Engineer: Which two chains are we working with?

Analyst: The target is methionine--tRNA ligase, the enzyme that loads methionine onto its tRNA, from Candidatus Lokiarchaeota archaeon; the sequence may be one domain of it. The binder is a nanobody. Each chain is numbered sequentially, so the nanobody numbers follow no antibody scheme.

Target: MSLKTPNNPTKFNGEFNIFFCLILSMNEKKEIISYGEFLKLDIRIGLVVEAESIPKSRNLIKVMVDLGEEEPRQILAGMAQFFKPEEFVGKKVVVLTNLKPRKMMGLWSKGMILAADVGNKPYLLSLPPEVKEEVPVGSIVR

Starting nanobody: DVQLQESGGGLVQAGGSLRLSCAASGSILSFNYVGWWRQAPGKEREFVARIVLGTKILLADSVKGRFTISIDSAENTLALQMNRLKPEDTAVYYCFAYKGGKYWGQGTQVTVSS

Co-folded model of the target and the binder:
Amino acid sequence: MSLKTPNNPTKFNGEFNIFFCLILSMNEKKEIISYGEFLKLDIRIGLVVEAESIPKSRNLIKVMVDLGEEEPRQILAGMAQFFKPEEFVGKKVVVLTNLKPRKMMGLWSKGMILAADVGNKPYLLSLPPEVKEEVPVGSIVR
Amino acid sequence: DVQLQESGGGLVQAGGSLRLSCAASGSILSFNYVGWWRQAPGKEREFVARIVLGTKILLADSVKGRFTISIDSAENTLALQMNRLKPEDTAVYYCFAYKGGKYWGQGTQVTVSS
Repeated sequence: MSLKTPNNPTKFNGEFNIFFCLILSMNEKKEIISYGEFLKLDIRIGLVVEAESIPKSRNLIKVMVDLGEEEPRQILAGMAQFFKPEEFVGKKVVVLTNLKPRKMMGLWSKGMILAADVGNKPYLLSLPPEVKEEVPVGSIVR
Repeated sequence: DVQLQESGGGLVQAGGSLRLSCAASGSILSFNYVGWWRQAPGKEREFVARIVLGTKILLADSVKGRFTISIDSAENTLALQMNRLKPEDTAVYYCFAYKGGKYWGQGTQVTVSS
């Protein structure tokens, strides 16, 4: 992929652009979206009320999240190789709530708990401890 | 497995108070989610209040400042203290718990007369 000077079809920085593109592919940058596309996401603060291992699964934890809804919501999280279920209970987490439900290991997952991926290890996103109790479950994240 | 039984409902005049209790088979503190829901005639069941992990309380906006939810570990009950009751609070009140599954009580009628 090469670029050229503005208003000139010839590529001006071809070799530099190729090198830059290779660096970008190593960082896996995603395509730019509009603000309107972002607004389609319903992201909220939830509280983990239960978490347990799933029989015959080495990768998934069944997490029950209170989002201020009629009942806790079931979400399957791919964190079992790094964390025990009990480490989740009582944490406030960031949840994408309007993800299309997906069935895994015979169980439905109705959302996604967001995490930072550092070297293929997920780290839960949460609130600073000093304000955690001030932010109600179900609060919008924007 | 889990059995929940509400008590304390009844008829009360507007502005009055009523205390509901929910008895559980087994320890009430063993439930990571316990709460109260209500259903008025012709309406869908709606959230009232809940306690998570024995301490984290959430109240519906419509009852904040009027209702208090608590656990009495000595009596092994979940309680809902309802003050300054309004006719709009008239409903069947249900105890709800989550522990590996959903559990509902049979309900107790609360009627608030004007």

Engineer: What does the site look like, and how does the starting design sit on it?

Analyst: The target offers greasy residues (L47, V48, V49, M64, P72, V89) among many acids (E50, E52, D66, E69, E70, E71), with K92 as a nearby positive charge. In the starting model, binder Y98 in CDR3 lies against target E50, M64 and P72. Binder R50 in CDR2 forms a salt bridge with target D66, and binder K102 forms one with target E71. Binder N32 in CDR1 hydrogen-bonds to the backbone of target V49. Nothing here is measured: structures and outcomes alike are computed.

Engineer: The first candidate changes two CDR2 residues, R50I and L53I. Is the pair harmful or helpful to the complex?

Analyst: Harmful, by a wide margin, in the predictions. The parent's R50 pairs with target D66, while L53 only grazes target V48, V49, V89 and G90. With both edits, the model finds no placement it can trust. A likely reason is that isoleucine carries no charge to answer D66, though the pair doesn't separate the two edits. The parent stays as it was.

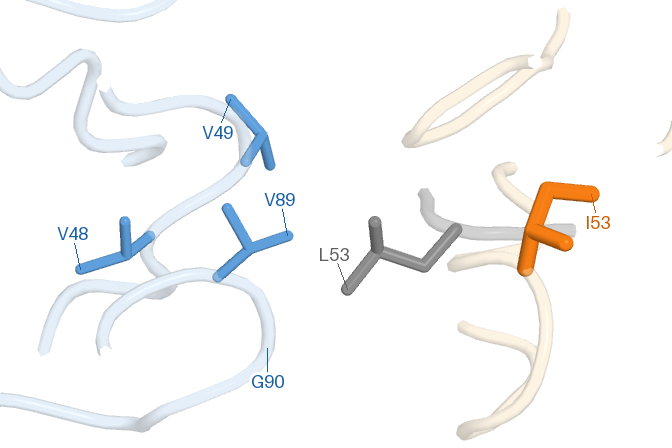
L53I in close-up, old side chain gray and new one orange, with target V48, V49, V89 and G90 in blue. In every panel, a dashed line is a polar contact in that particular model; the text counts only contacts that most of the models share.

Engineer: Now one edit in each CDR: N32Q, R50F and Y98N. Hypothetically, would they make this binder better or worse at binding?

Analyst: Much worse, as predicted. The parent uses N32 on target V49, R50 on target D66, and Y98 on target E50, M64 and P72. The variant has no dependable pose, so its new contacts can't be read. Three contact residues change at once, including the loss of a charge and of an aromatic ring, which may be too much together. None of the three can be blamed alone, and none is kept.

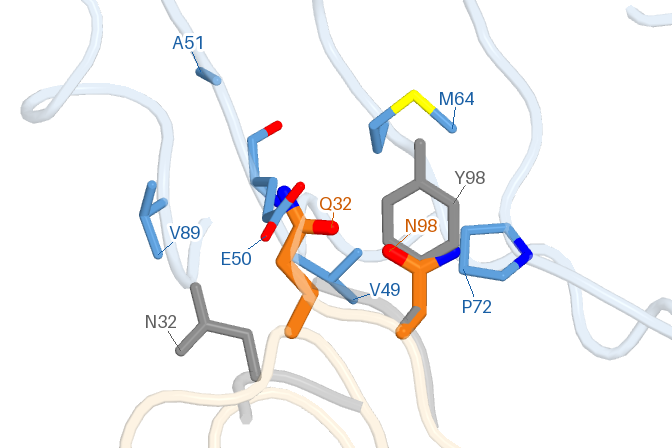
Y98N and N32Q, with the variant laid onto the earlier design's pose, near target V49, E50, A51, M64, P72 and V89.

Engineer: Staying in CDR3, the candidate is F96E with Y98Q. How would you characterise the effect?

Analyst: Unfavourable: predicted binding suffers badly. F96 has only a light touch on target E71, whereas Y98 covers target E50, M64 and P72. The modelled complex becomes unreliable with both edits. Glutamate brings a negative charge to an acidic patch, and glutamine gives up an aromatic ring; either could contribute. The parent is unchanged.

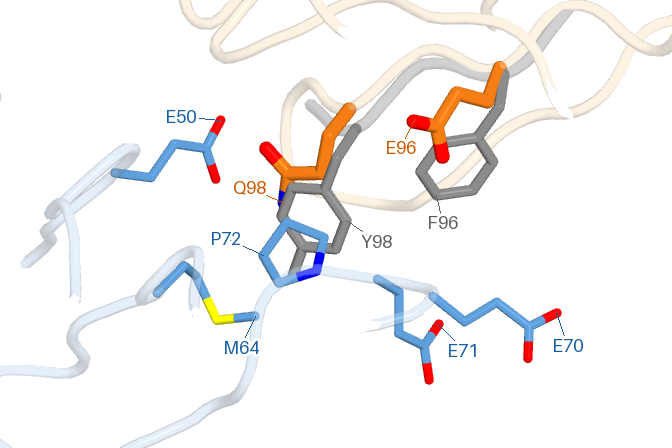
Y98Q and F96E, with the variant laid onto the earlier design's pose, near target E50, M64, E70, E71 and P72.

Engineer: K56R in CDR2 comes with Y98N in CDR3. Is this variant predicted to strengthen or weaken binding?

Analyst: Predicted to weaken it, and heavily. K56 rests on target L47, and Y98 on target E50, M64 and P72; neither replacement has a position worth interpreting. K56R keeps the positive charge, while Y98N swaps a large ring for a small polar group, so the second edit is the likelier culprit. That remains an inference, since they are tested together. The parent holds.

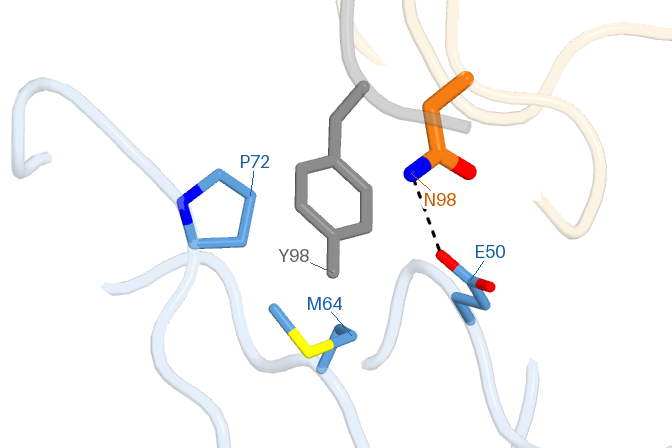
Y98N in close-up, with target E50, M64 and P72.

Engineer: The next candidate pairs R50K with Y98W. Is the binder improved?

Analyst: It appears not; the prediction is about level. K50 keeps the salt bridge with target D66, as its matching charge allows. W98 hydrogen-bonds to target E50 and lies against target M64, E71 and P72. Binder Y33 also gains target V49 and a hydrogen bond to the backbone of target E69. The contacts don't explain why these additions bring no gain. Neither edit is carried forward.

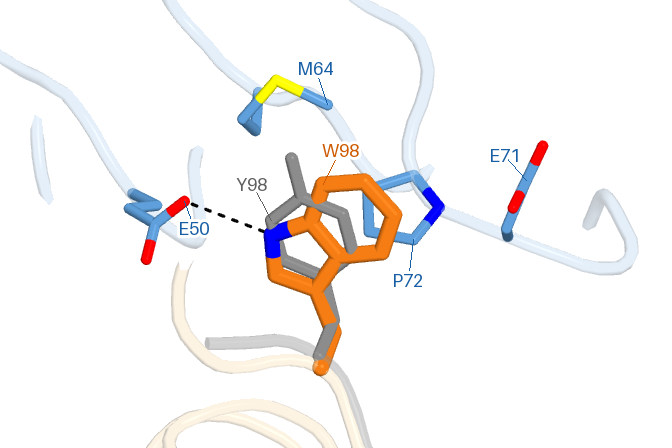
Y98W in close-up, with target E50, M64, E71 and P72.

Engineer: Y33F in CDR1 and L58S at the far end of CDR2: harmful or helpful?

Analyst: Neither; roughly neutral in the predictions. Y33 sits against target P72, and F33 covers both P72 and target D66. L58 merely brushes target G68, and S58 has no lasting contact. Elsewhere, binder L53 gains target V49, but binder G100 loses its backbone hydrogen bond to target E50. Gains and losses may simply offset. The parent keeps Y33 and L58.

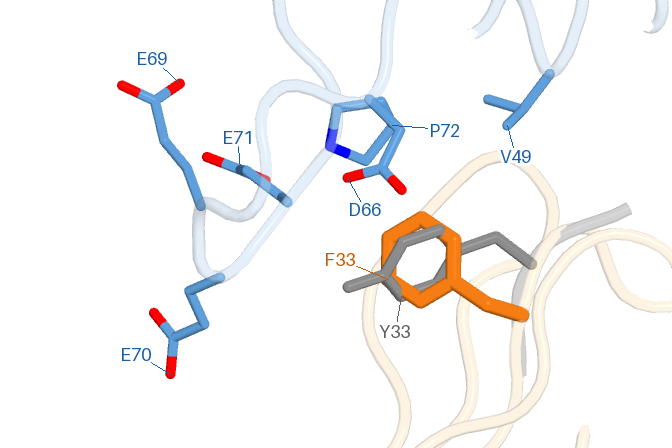
Y33F in close-up, with target V49, D66, E69, E70, E71 and P72.

Engineer: Y33I returns to that CDR1 position, alongside G100K in CDR3. Would this make the binder better or worse?

Analyst: Better, by a plain margin, as predicted. I33 keeps the contact with target P72. K100 keeps the backbone hydrogen bond to target E50 and adds a salt bridge with target E52. Binder N32 now hydrogen-bonds to target E50 and binder R50 reaches target G68, while V52 gives up target V49 and Y98 gives up target M64. A positive side chain among acids is a sensible source of the gain, though Y33I could share in it. Both edits join the parent.

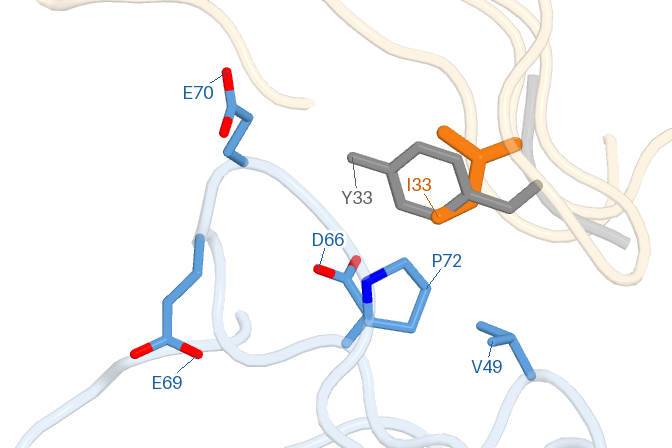
Y33I in close-up, with target V49, D66, E69, E70 and P72.

Engineer: On that new parent, the candidate is N32K, V52P and L53S. Characterise the effect.

Analyst: Unfavourable: predicted binding drops sharply. In the parent, N32 meets target E50, V52 meets target L47, and L53 lies against target L47, V49 and V89. The variant gives no trustworthy arrangement. Serine is too small and polar to replace leucine's greasy cover, which may be part of the trouble, but proline and lysine arrive with it. All three edits are dropped.

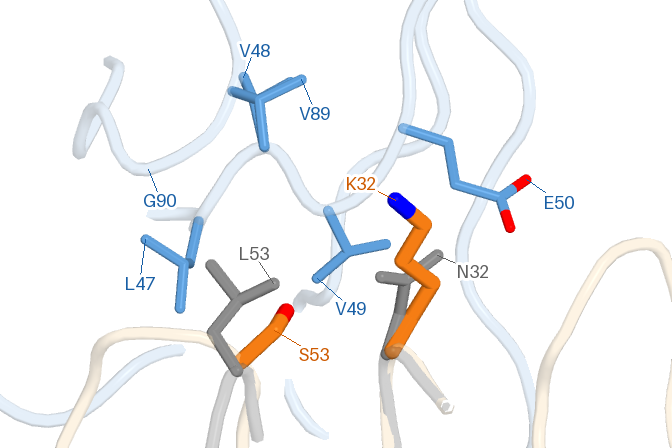
L53S and N32K, with the variant laid onto the earlier design's pose, near target L47, V48, V49, E50, V89 and G90.

Engineer: Two CDR2 edits, L53Y and K56L. Stronger or weaker?

Analyst: Predicted to weaken it, again by a lot. L53 covers target L47, V49 and V89; K56 touches target L47 and forms a salt bridge with target E133. The variant's interface can't be modelled with confidence. Leucine at 56 can't replace the charge pairing, and tyrosine is much bulkier than the leucine it replaces at 53. Which matters more is unresolved, and the parent stands.

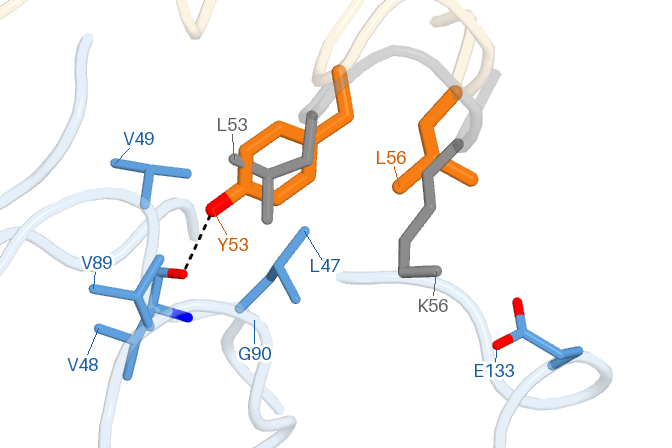
L53Y and K56L in close-up, with target L47, V48, V49, V89, G90 and E133.

Engineer: F96N and Y98G, both in CDR3. Is the binder improved?

Analyst: It appears not; predicted binding worsens greatly. F96 makes slight contact with target E70, and Y98 lies on target E50 and P72. The model no longer commits to a binding mode. Glycine has no side chain with which to cover P72, a probable factor, though F96N isn't tested separately. Both edits are left out.

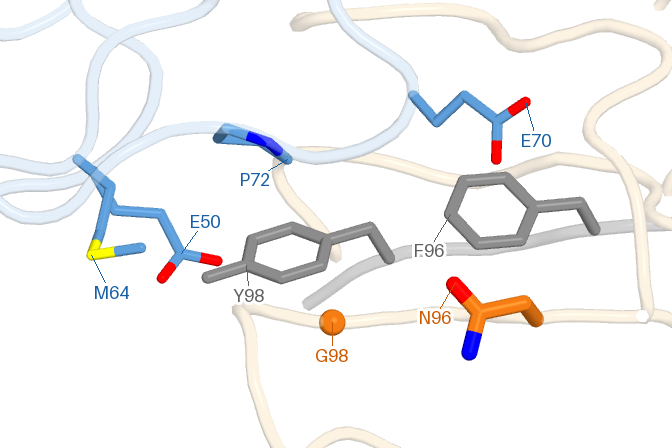
Y98G and F96N in close-up, with target E50, M64, E70 and P72.

Engineer: Y98W appears again, now with K100D. Harmful or helpful?

Analyst: Neither; the predicted effect is close to nil. W98 covers target V49, E50, M64 and P72, more than Y98 does. D100 keeps the backbone hydrogen bond to target E50 but loses the salt bridge with target E52, and its negative charge sits close to E50. The broader aromatic contact may be paying for the poorer charge match. The parent keeps Y98 and K100.

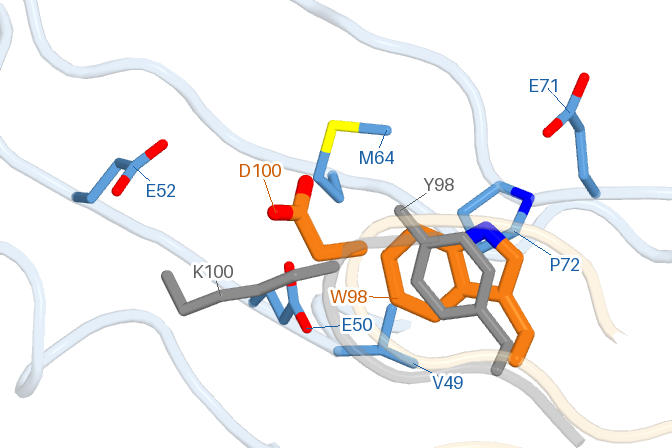
Y98W and K100D in close-up, with target V49, E50, E52, M64, E71 and P72.

Engineer: L58A in CDR2 with F96L in CDR3: better or worse?

Analyst: Neither better nor worse, according to the predictions. L58 only grazes target V137, and A58 has no steady contact. L96 touches target E70 as lightly as F96 does. Binder R50 also loses target G68. Both edited residues sit at the margin of the interface, so there is probably little to lose. Neither edit is adopted.

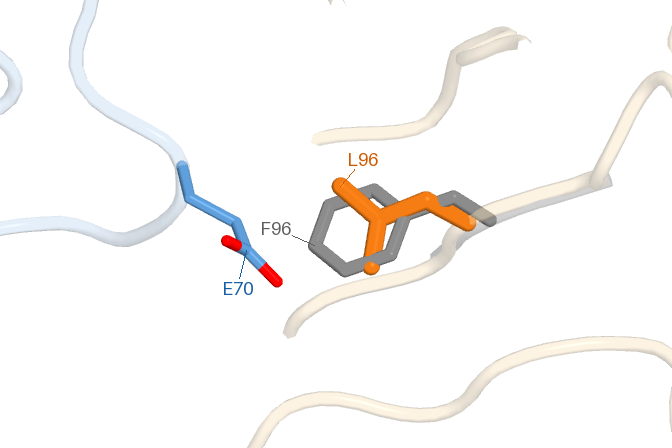
F96L in close-up, with target E70.

Engineer: K56Y in CDR2 and Y98W in CDR3. How do you characterise them?

Analyst: Favourable: predicted binding plainly improves. Y56 gives up the salt bridge with target E133 but lies on target L47 and K92. W98 covers target E50, M64 and P72. Binder K100 adds a salt bridge with target E50 while losing its backbone hydrogen bond there, and N32 loses its hydrogen bond to E50. Wider aromatic cover on both loops fits the gain, but the edits' shares are unknown. Both enter the parent.

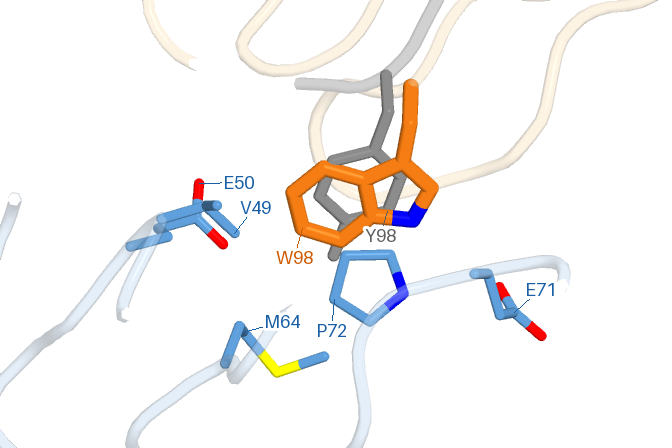
Y98W in close-up, with target V49, E50, M64, E71 and P72.

Engineer: A single CDR2 edit, V52A. Stronger or weaker?

Analyst: Predicted to strengthen it, clearly. V52 lies on target L47 and V49; A52 only skims L47, V49 and target D66. Yet binder I33 gains target V49, and binder Y56 gains a hydrogen bond to the backbone of target G90. The smaller side chain may let its neighbours settle closer. With no other edit present, the gain belongs to V52A, which is carried forward.

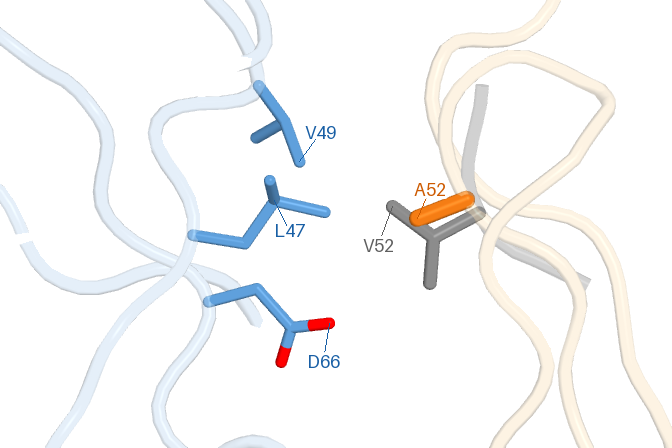
V52A in close-up, with target L47, V49 and D66.

Engineer: F31I and V34I in CDR1, plus F96Y in CDR3. Is the binder improved?

Analyst: It appears so, by a plain predicted margin. Positions 31 and 34 have no steady target contact before or after. Y96 turns a light touch on target E70 into a hydrogen bond to its backbone, which phenylalanine's side chain can't make. That is the visible change at the interface, but the two isoleucines might also help indirectly. All three edits are kept.

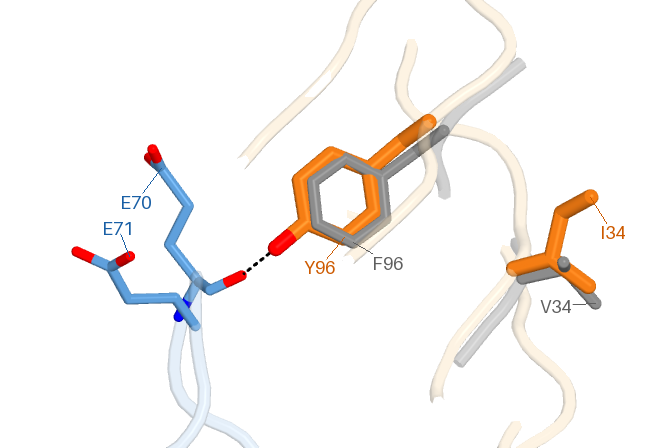
F96Y and V34I in close-up, with target E70 and E71.

Engineer: R50H and Y56F, both in CDR2. Harmful or helpful?

Analyst: Helpful, plainly so in the predictions. R50 has a salt bridge with target D66, contact with target G68 and a hydrogen bond to the backbone of target E69; H50 keeps only a hydrogen bond to D66. F56 still lies on target L47 and K92 but loses the hydrogen bond to the backbone of target G90. The contacts shrink, so they don't explain the gain. Both edits join the parent.

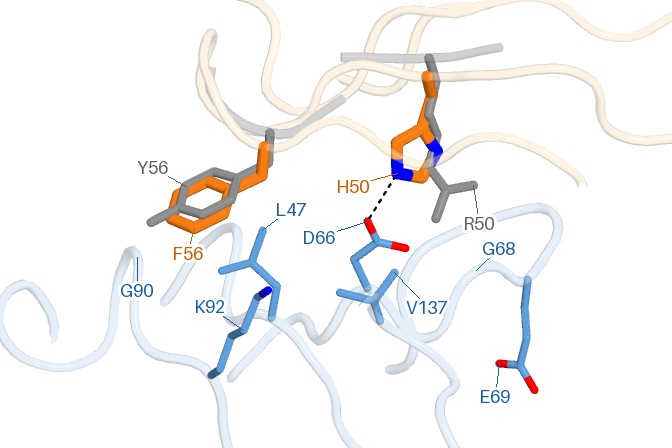
Y56F and R50H in close-up, with target L47, D66, G68, E69, G90, K92 and V137.

Engineer: One edit alone, W98F in CDR3. Better or worse?

Analyst: Far worse, as predicted. W98 lies on target E50, M64 and P72; F98 keeps only P72. Binder K100 also loses its packing against E50, and K102 loses its packing against target E70. The smaller ring probably covers too little surface. Here the loss belongs to this edit, and W98 stays.

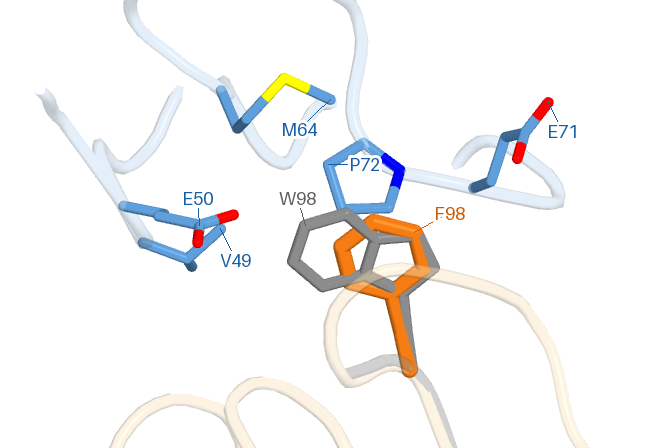
W98F in close-up, with target V49, E50, M64, E71 and P72.

Engineer: Which design is the overall best?

Analyst: The parent carrying R50H and Y56F, predicted to be far better than the start.

Final nanobody: DVQLQESGGGLVQAGGSLRLSCAASGSILSINIIGWWRQAPGKEREFVAHIALGTFILLADSVKGRFTISIDSAENTLALQMNRLKPEDTAVYYCYAWKKGKYWGQGTQVTVSS

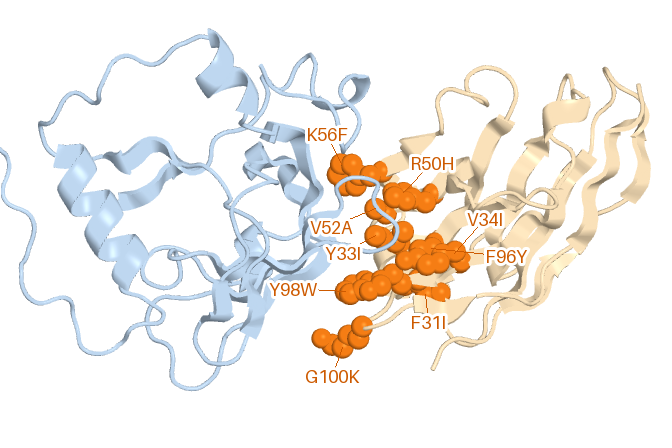
The whole final complex, target pale blue and binder pale orange, with the side chains that differ from the start as orange spheres.

Engineer: What does this target want from a binder?

Analyst: Above all, the predictions favor a large aromatic at 98, against target E50, M64 and P72. Tryptophan serves best; tyrosine works in earlier parents, phenylalanine alone costs a great deal, and asparagine, glutamine and glycine appear only in failed combinations.

Around it, the acids favor polar or positive partners. Position 50 wants a side chain that can engage target D66: arginine, lysine and histidine all do, while isoleucine and phenylalanine occur only in failures. Lysine at 100 suits target E50 and E52, although aspartate there, paired with Y98W, comes out level. K102, never varied, pairs with target E70 in the final model.

The greasy stretch favors fitted cover: isoleucine at 33 on target V49 and P72, leucine at 53 on target V49 and V89, and an aromatic at 56 on target L47 and K92. Alanine at 52 beats valine outright, so more bulk isn't always better. Tyrosine at 96 can reach the backbone of target E70, and asparagine at 32 that of target V49. Position 58 seems forgiving.

What to avoid is shrinking 98, and probably also removing the polar group at 50 or disturbing L53. Those last two cautions rest on edits made in company, so they are worth testing one at a time.